# Nanobody design against a DUF1289 domain-containing protein

The target is a DUF1289 domain-containing protein from Gammaproteobacteria.

Target sequence: MKPNATTAMEQLIEEVRFTIPFELPVSDLCSGICNGCSKKLIDFLDIEIGDWEQRLQQGEKPGLGDIEKLAKTSRKIYRVLQKNKLV

Starting nanobody, numbered sequentially rather than by an antibody scheme: EVQLVESGGGLVQPGGSLRLSCAASGFTFRRFSISWVRQAPGKGLEWVSYISLRSTIINYADSVKGRFTISRDNSKNTLYLQMNSLRAEDTASYYCARTQILLDLGEVWGQGTLVTVSS

In silico complex, binder last:
Amino acid sequence: MKPNATTAMEQLIEEVRFTIPFELPVSDLCSGICNGCSKKLIDFLDIEIGDWEQRLQQGEKPGLGDIEKLAKTSRKIYRVLQKNKLV
Amino acid sequence: EVQLVESGGGLVQPGGSLRLSCAASGFTFRRFSISWVRQAPGKGLEWVSYISLRSTIINYADSVKGRFTISRDNSKNTLYLQMNSLRAEDTASYYCARTQILLDLGEVWGQGTLVTVSS
């Protein structure tokens, strides 16, 4: 038996916060030529994660589809950052 | 190689205590959430407890709340389960299992450690 959906979403959020370099300075993300827009992708994910953190704090229960959607989005962004050697 | 090795099981009387350990090797332990899962003889798997990679999220099955405490020491790559006020119903093989959702890595399980609670 696995943890409930709220625990799964909390786990995913913690993994994303640990893995994605949200604190990188702008100079490391865009050094004159901003190909792939790593900053835009990181900022987008920061907003999405922050929204879920707030909703969970307010007692909202995520569905399995919410977890799958956020996981897929986070993986896509991770792969872009990996290609740009930021992770 | 990736390994989880449980220890600390044994025979104990009802009301007694045991501390289980799970030693991790071959992967970056601090990057993974870990669970304890148990299987009573002839029964299916039952999730027992969960601890997140930074220990900020900790959950227990209702059947063990208030009696069991999960913890981890990331510097020693070790997961613990302190089991107090043991009951006959707690008799099972206890396994640790790591999971990760973000990168969709497969589950890794230990071989288990047997806990027998009997008079």

Every structure and binding outcome here is a computer prediction, not an experimental measurement.

## CDR1 and the CDR3 tip

With R31I + I34M in the binder's CDR1, the modelled interface deteriorates. In the starting design, our baseline, R31 rests against target F18, while I34 makes no steady contact. The variant has no reliable placement on the target, so the contacts cannot tell us which edit is responsible.

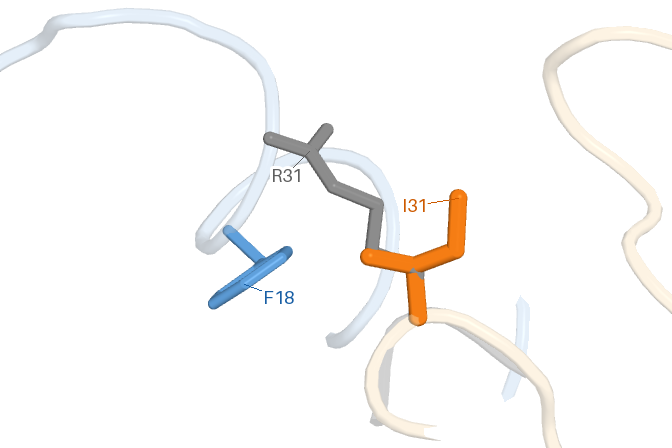
R31I beside target F18, with the old side chain gray, the new one orange and the target blue. Only one of the repeated predictions is pictured each time, with dashes for its possible hydrogen bonds; the text follows the consensus of the predictions, so the two can differ.

I101L + E107K, both in CDR3, makes the modelled interface deteriorate sharply. Binder I101 normally nestles against target A8, Q11 and L12 and makes backbone hydrogen bonds to target E15 and R75; binder E107 has no stable partner. The model now cannot settle on a pose. Leucine branches differently from isoleucine and may fit poorly, though the charge reversal could also matter.

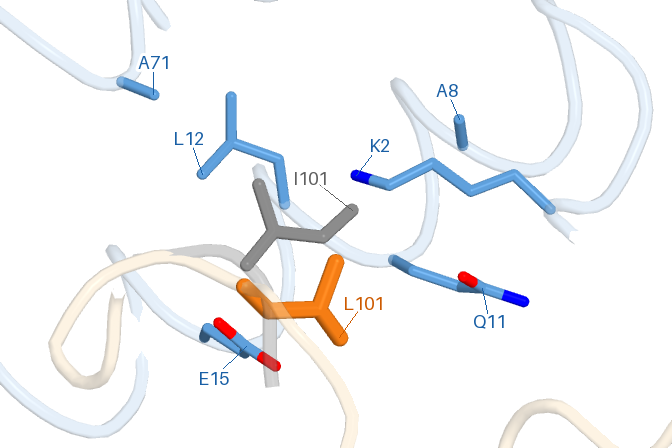
I101L near target A8, Q11, L12 and E15.

R30L + N59S leaves the modelled interface about level, and the baseline stays. In CDR1, leucine lies against target F18, which arginine only grazed. In CDR2, serine gives up asparagine's hydrogen bond to target T7, and binder R54 also loses its backbone bond to target E14. The gain and losses may cancel.

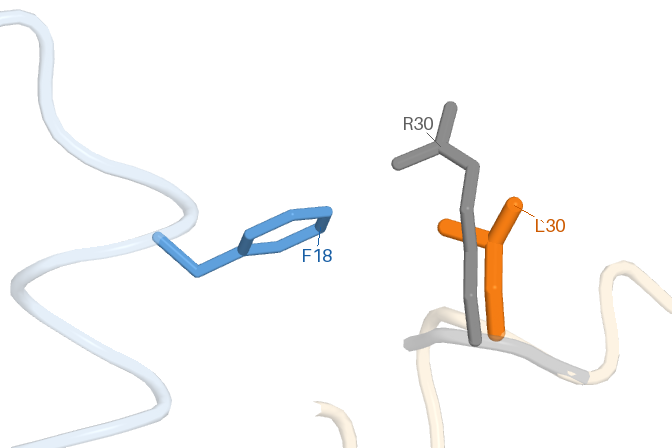
R30L beside target F18.

Under R54D + I101N, the modelled interface deteriorates badly, and no dependable pose remains. Aspartate brings negative charge to a CDR2 position that sat against the acidic target E14. Asparagine puts a polar amide where isoleucine met target A8 and L12. Either mismatch could plausibly do the damage.

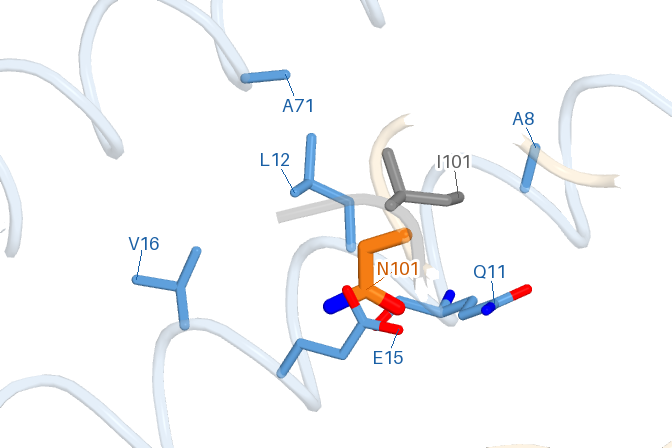
I101N, laid onto the earlier design's pose, near target A8, Q11, L12 and E15.

## CDR2 and its neighbouring loops

The CDR2 pair Y50E + L53M causes the modelled interface to deteriorate. Binder Y50 covered target P3, T7 and Q11 and hydrogen-bonded to Q11, while binder L53 leaned on target E14 and F18. The variant's placement is uncertain, but replacing a broad ring with a carboxylate looks the harsher change.

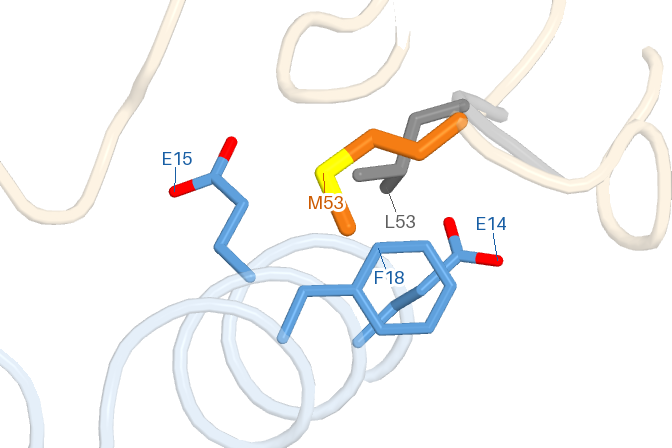
L53M near target E14, E15 and F18.

With R30M + I101M, the modelled interface also deteriorates, leaving no trustworthy pose. Binder R30 had little to lose beyond a light touch on target F18. Methionine keeps position 101 hydrophobic, but its flexible, unbranched chain may fill the space by target A8 and L12 less snugly.

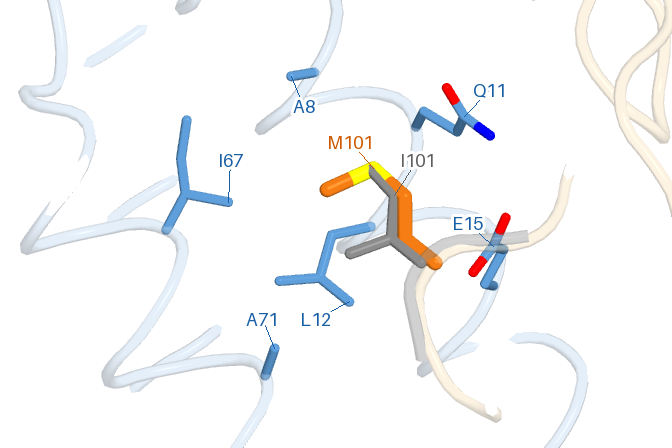
I101M near target A8, Q11, L12 and E15.

S52Y + T56E makes the modelled interface deteriorate. Both original CDR2 residues carry small hydroxyl side chains and hydrogen-bond to target E14. Tyrosine is probably too bulky to reproduce that geometry, and glutamate offers like charge in place of a donor. The model cannot place this variant convincingly.

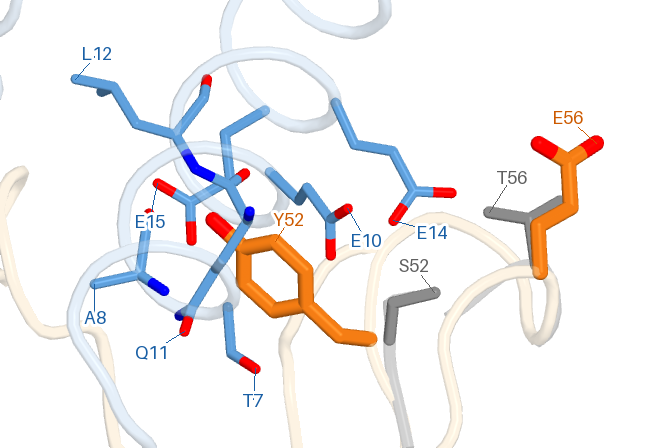
S52Y + T56E, laid onto the earlier design's pose, near target E10, Q11 and E14.

After R30F + R54H, the modelled interface is essentially unchanged, so neither edit is kept. Both new rings contact target F18, but binder position 54 loses its packing and backbone hydrogen bond with target E14. Reaching F18 at the expense of E14 seems an even trade.

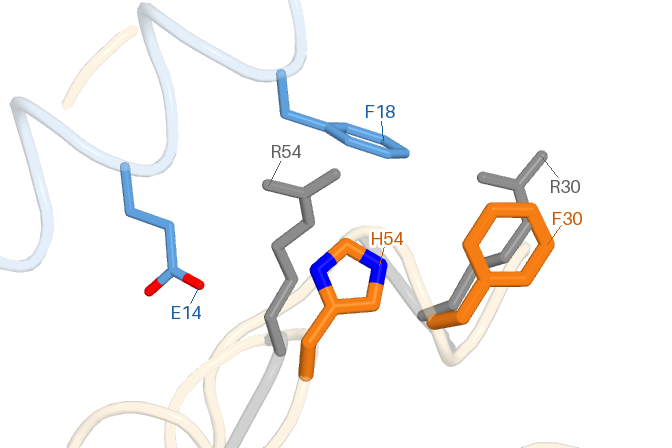
R54H + R30F with target E14 and F18.

R54Q + L102V brings a steep deterioration in the modelled interface, with no reliable pose. At the CDR3 tip, binder L102 spanned target L12, E15, V16, T19 and S74, with backbone hydrogen bonds to target E15 and R75. The shorter valine may leave that site underfilled, although glutamine also removes a positive charge beside target E14.

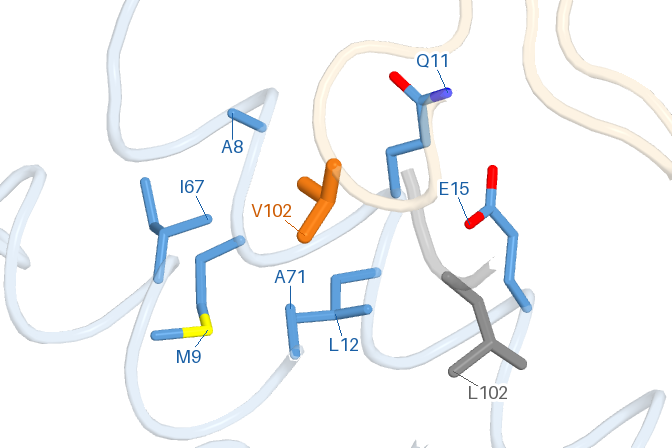
L102V, laid onto the earlier design's pose, near target Q11, L12 and E15.

## Around target E14 and Q11

With R54L + T99S, the modelled interface improves, and this design becomes the baseline. Leucine keeps arginine's packing and backbone bond with target E14 while also reaching target F18. In CDR3, S99 retains the hydrogen bond to target Q11 and adds a backbone one, and binder L53 gains contact with target E15. Leucine plausibly suits the aromatic ring and the carbon stem of E14, but the two edits share the credit.

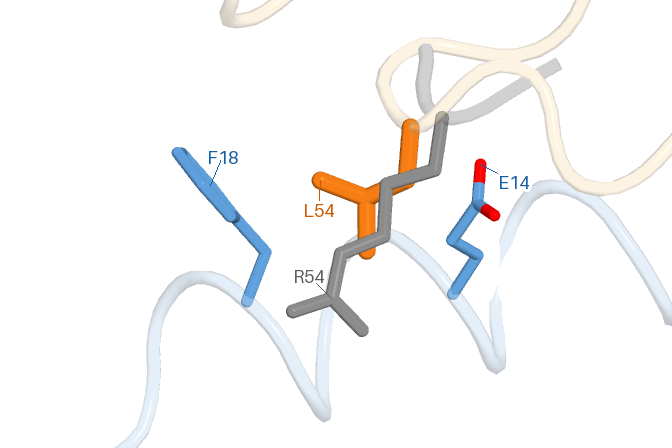
R54L with target E14 and F18.

L54R + D104G makes the modelled interface deteriorate. The restored arginine forms a salt bridge with target E14 but drops target F18, and binder L53 loses target E15. Binder position 104 only skims target R75 either way. This suggests that hydrophobic coverage is worth more here than an ion pair, though glycine could also loosen CDR3.

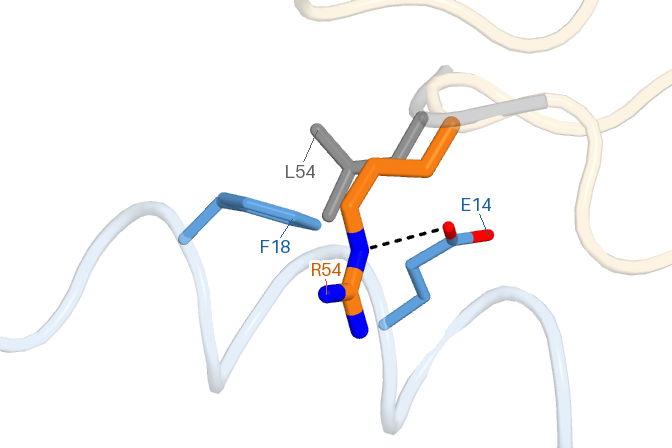
L54R with target E14 and F18.

For S33N + I101R, the deterioration in the modelled interface is severe, and the pose becomes uncertain. Asparagine enlarges a small CDR1 residue that sat against target Q11. Arginine puts a long, charged chain in isoleucine's place by target A8 and L12. Every replacement of binder I101 so far has come with a setback, suggesting a shape-selective site, though each had a companion edit.

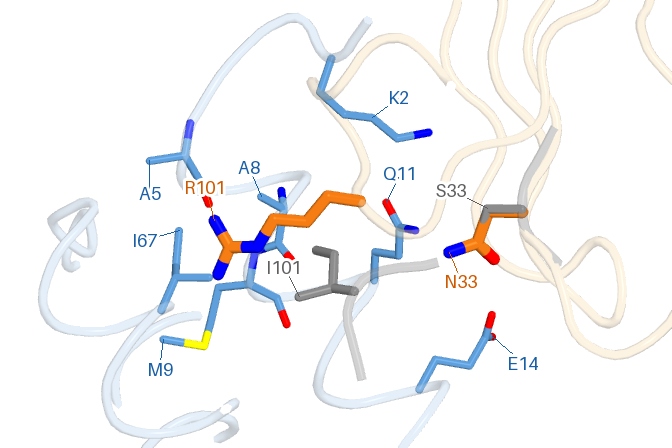
I101R + S33N, laid onto the earlier design's pose, near target A8, Q11 and E14.

## Along the target's N-terminal stretch

R31I + N59W improves the modelled interface, and both edits join the baseline. Binder N59 had been only brushing target T7; tryptophan instead lies against target P3, a natural partner for an aromatic ring. Binder I57 gains target E14, while binder L102 loses target L12. Position 31 touches target F18 only lightly before and after, so W59 is the likelier contributor, though it is not tested alone.

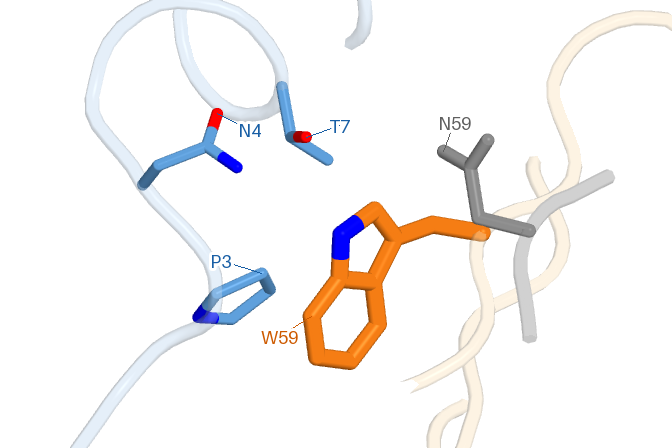
N59W near target P3, N4 and T7.

With L54I + I57T, the modelled interface deteriorates markedly. Binder I54 keeps target F18 and the backbone bond to target E14, but no longer presses against E14. The smaller T57 scarcely reaches target E10 and E14, which isoleucine covered. A new hydrogen bond from binder S99 to target K2 apparently cannot offset the thinner packing.

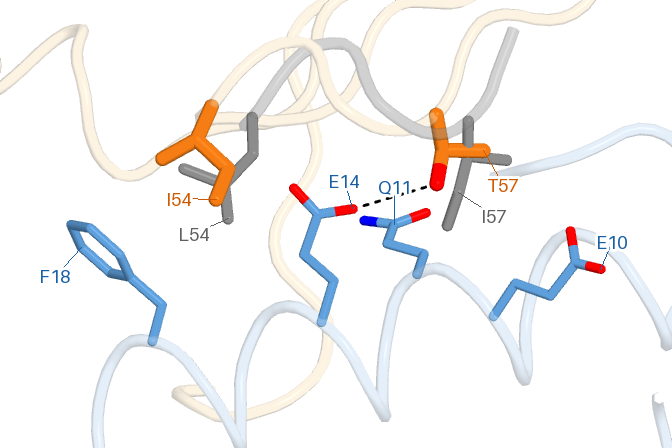
L54I + I57T near target E10, Q11, E14 and F18.

The modelled interface deteriorates heavily under L54G + S99H. Glycine keeps the backbone bond to target E14 but has no side chain to cover E14 or F18. Histidine, perhaps too large, loses serine's hydrogen bond to target Q11. Binder L102 regains target L12, but binder S33, Y50 and L53 lose, respectively, contact with target Q11, contact with target T7 and a backbone bond to target E14.

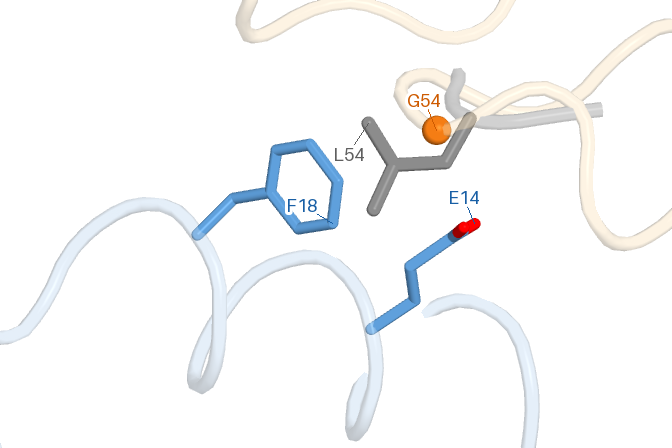
L54G with target E14 and F18.

L54K + L102Y produces a large deterioration in the modelled interface, with no credible pose. Lysine puts charge where leucine covered target E14 and F18, and tyrosine may overfill the site by target V16, T19 and S74. Both smaller and larger replacements of binder L102 have now accompanied large losses, though always alongside an edit at position 54.

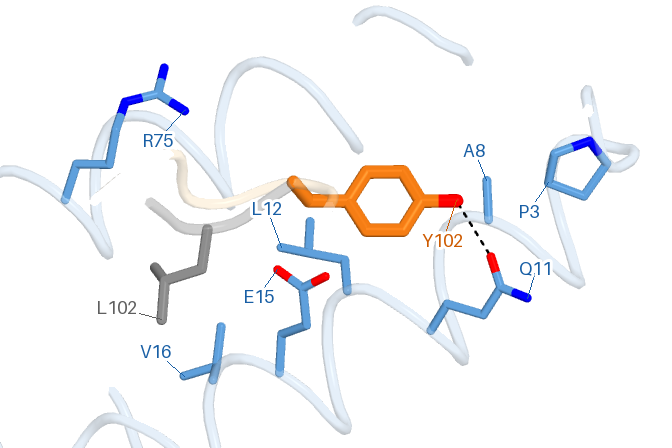
L102Y near target L12, E15, V16 and R75.

## The edges of the interface

With R30S + Y50F, the modelled interface improves, giving a new baseline. Binder position 30 has no steady contact before or after. Phenylalanine gives up tyrosine's hydrogen bond to target Q11, yet keeps the packing on target T7 and Q11 and extends it to P3. Binder E107 also picks up target M1. The ring seems to matter more than its hydroxyl, although an indirect effect of R30S remains possible.

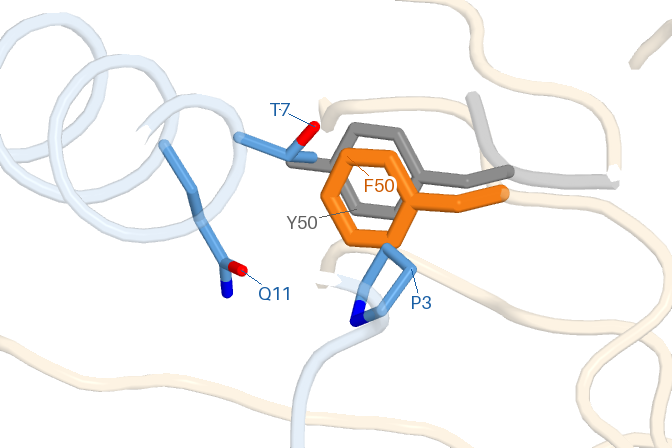
Y50F with target P3, T7 and Q11.

T28S + I34M leaves the modelled interface much as it was, and the baseline stands. Neither CDR1 position makes steady contact with the target in either form. Binder E107 trades its packing on target M1 for a salt bridge with target K2, to no clear benefit.

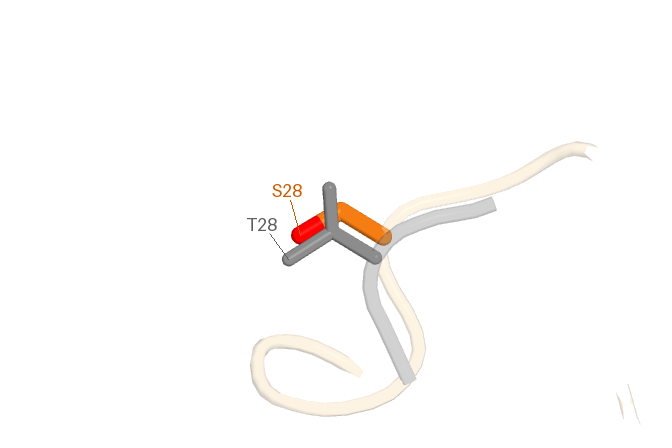
T28S, with no target residue close enough to be drawn.

## What this target wants

The best design carries R30S + R31I + Y50F + R54L + N59W + T99S. Its modelled interface is greatly improved over the start and is predicted with confidence.

Final sequence: EVQLVESGGGLVQPGGSLRLSCAASGFTFSIFSISWVRQAPGKGLEWVSFISLLSTIIWYADSVKGRFTISRDNSKNTLYLQMNSLRAEDTASYYCARSQILLDLGEVWGQGTLVTVSS

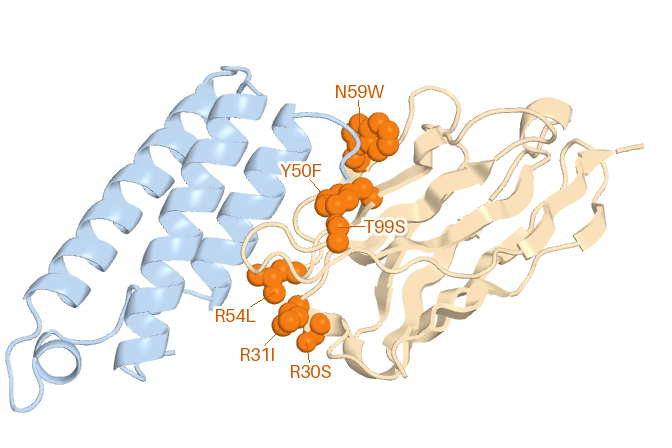
The whole final complex, with the target pale blue, the binder pale orange and side chains that differ from the start as orange spheres.

Since all edits came in pairs, preferences at single positions are inferences. In CDR3, the predictions favor keeping I101 against target A8, Q11 and L12, and L102 against target V16, T19 and S74, with their backbone bonds to target E15 and R75. Binder L103, never edited, covers target Y78. Position 99 appears to want a small hydroxyl side chain for target Q11.

In CDR2, the predictions favor small donors, S52 and T56, for target E14, surrounded by hydrophobic side chains: L53 and L54 reaching target F18, and I57 covering target E10. Aromatic rings at binder positions 50 and 59 suit target P3, while framework residues W47 and W109 meet target M1.

The predictions argue against reshaping binder I101 or L102, adding bulk at 52 or 99, shrinking 54 or 57, and placing acidic residues near target E14. Extra CDR1 contact with target F18 brings no evident net gain, and close packing appears to count for more than an added salt bridge.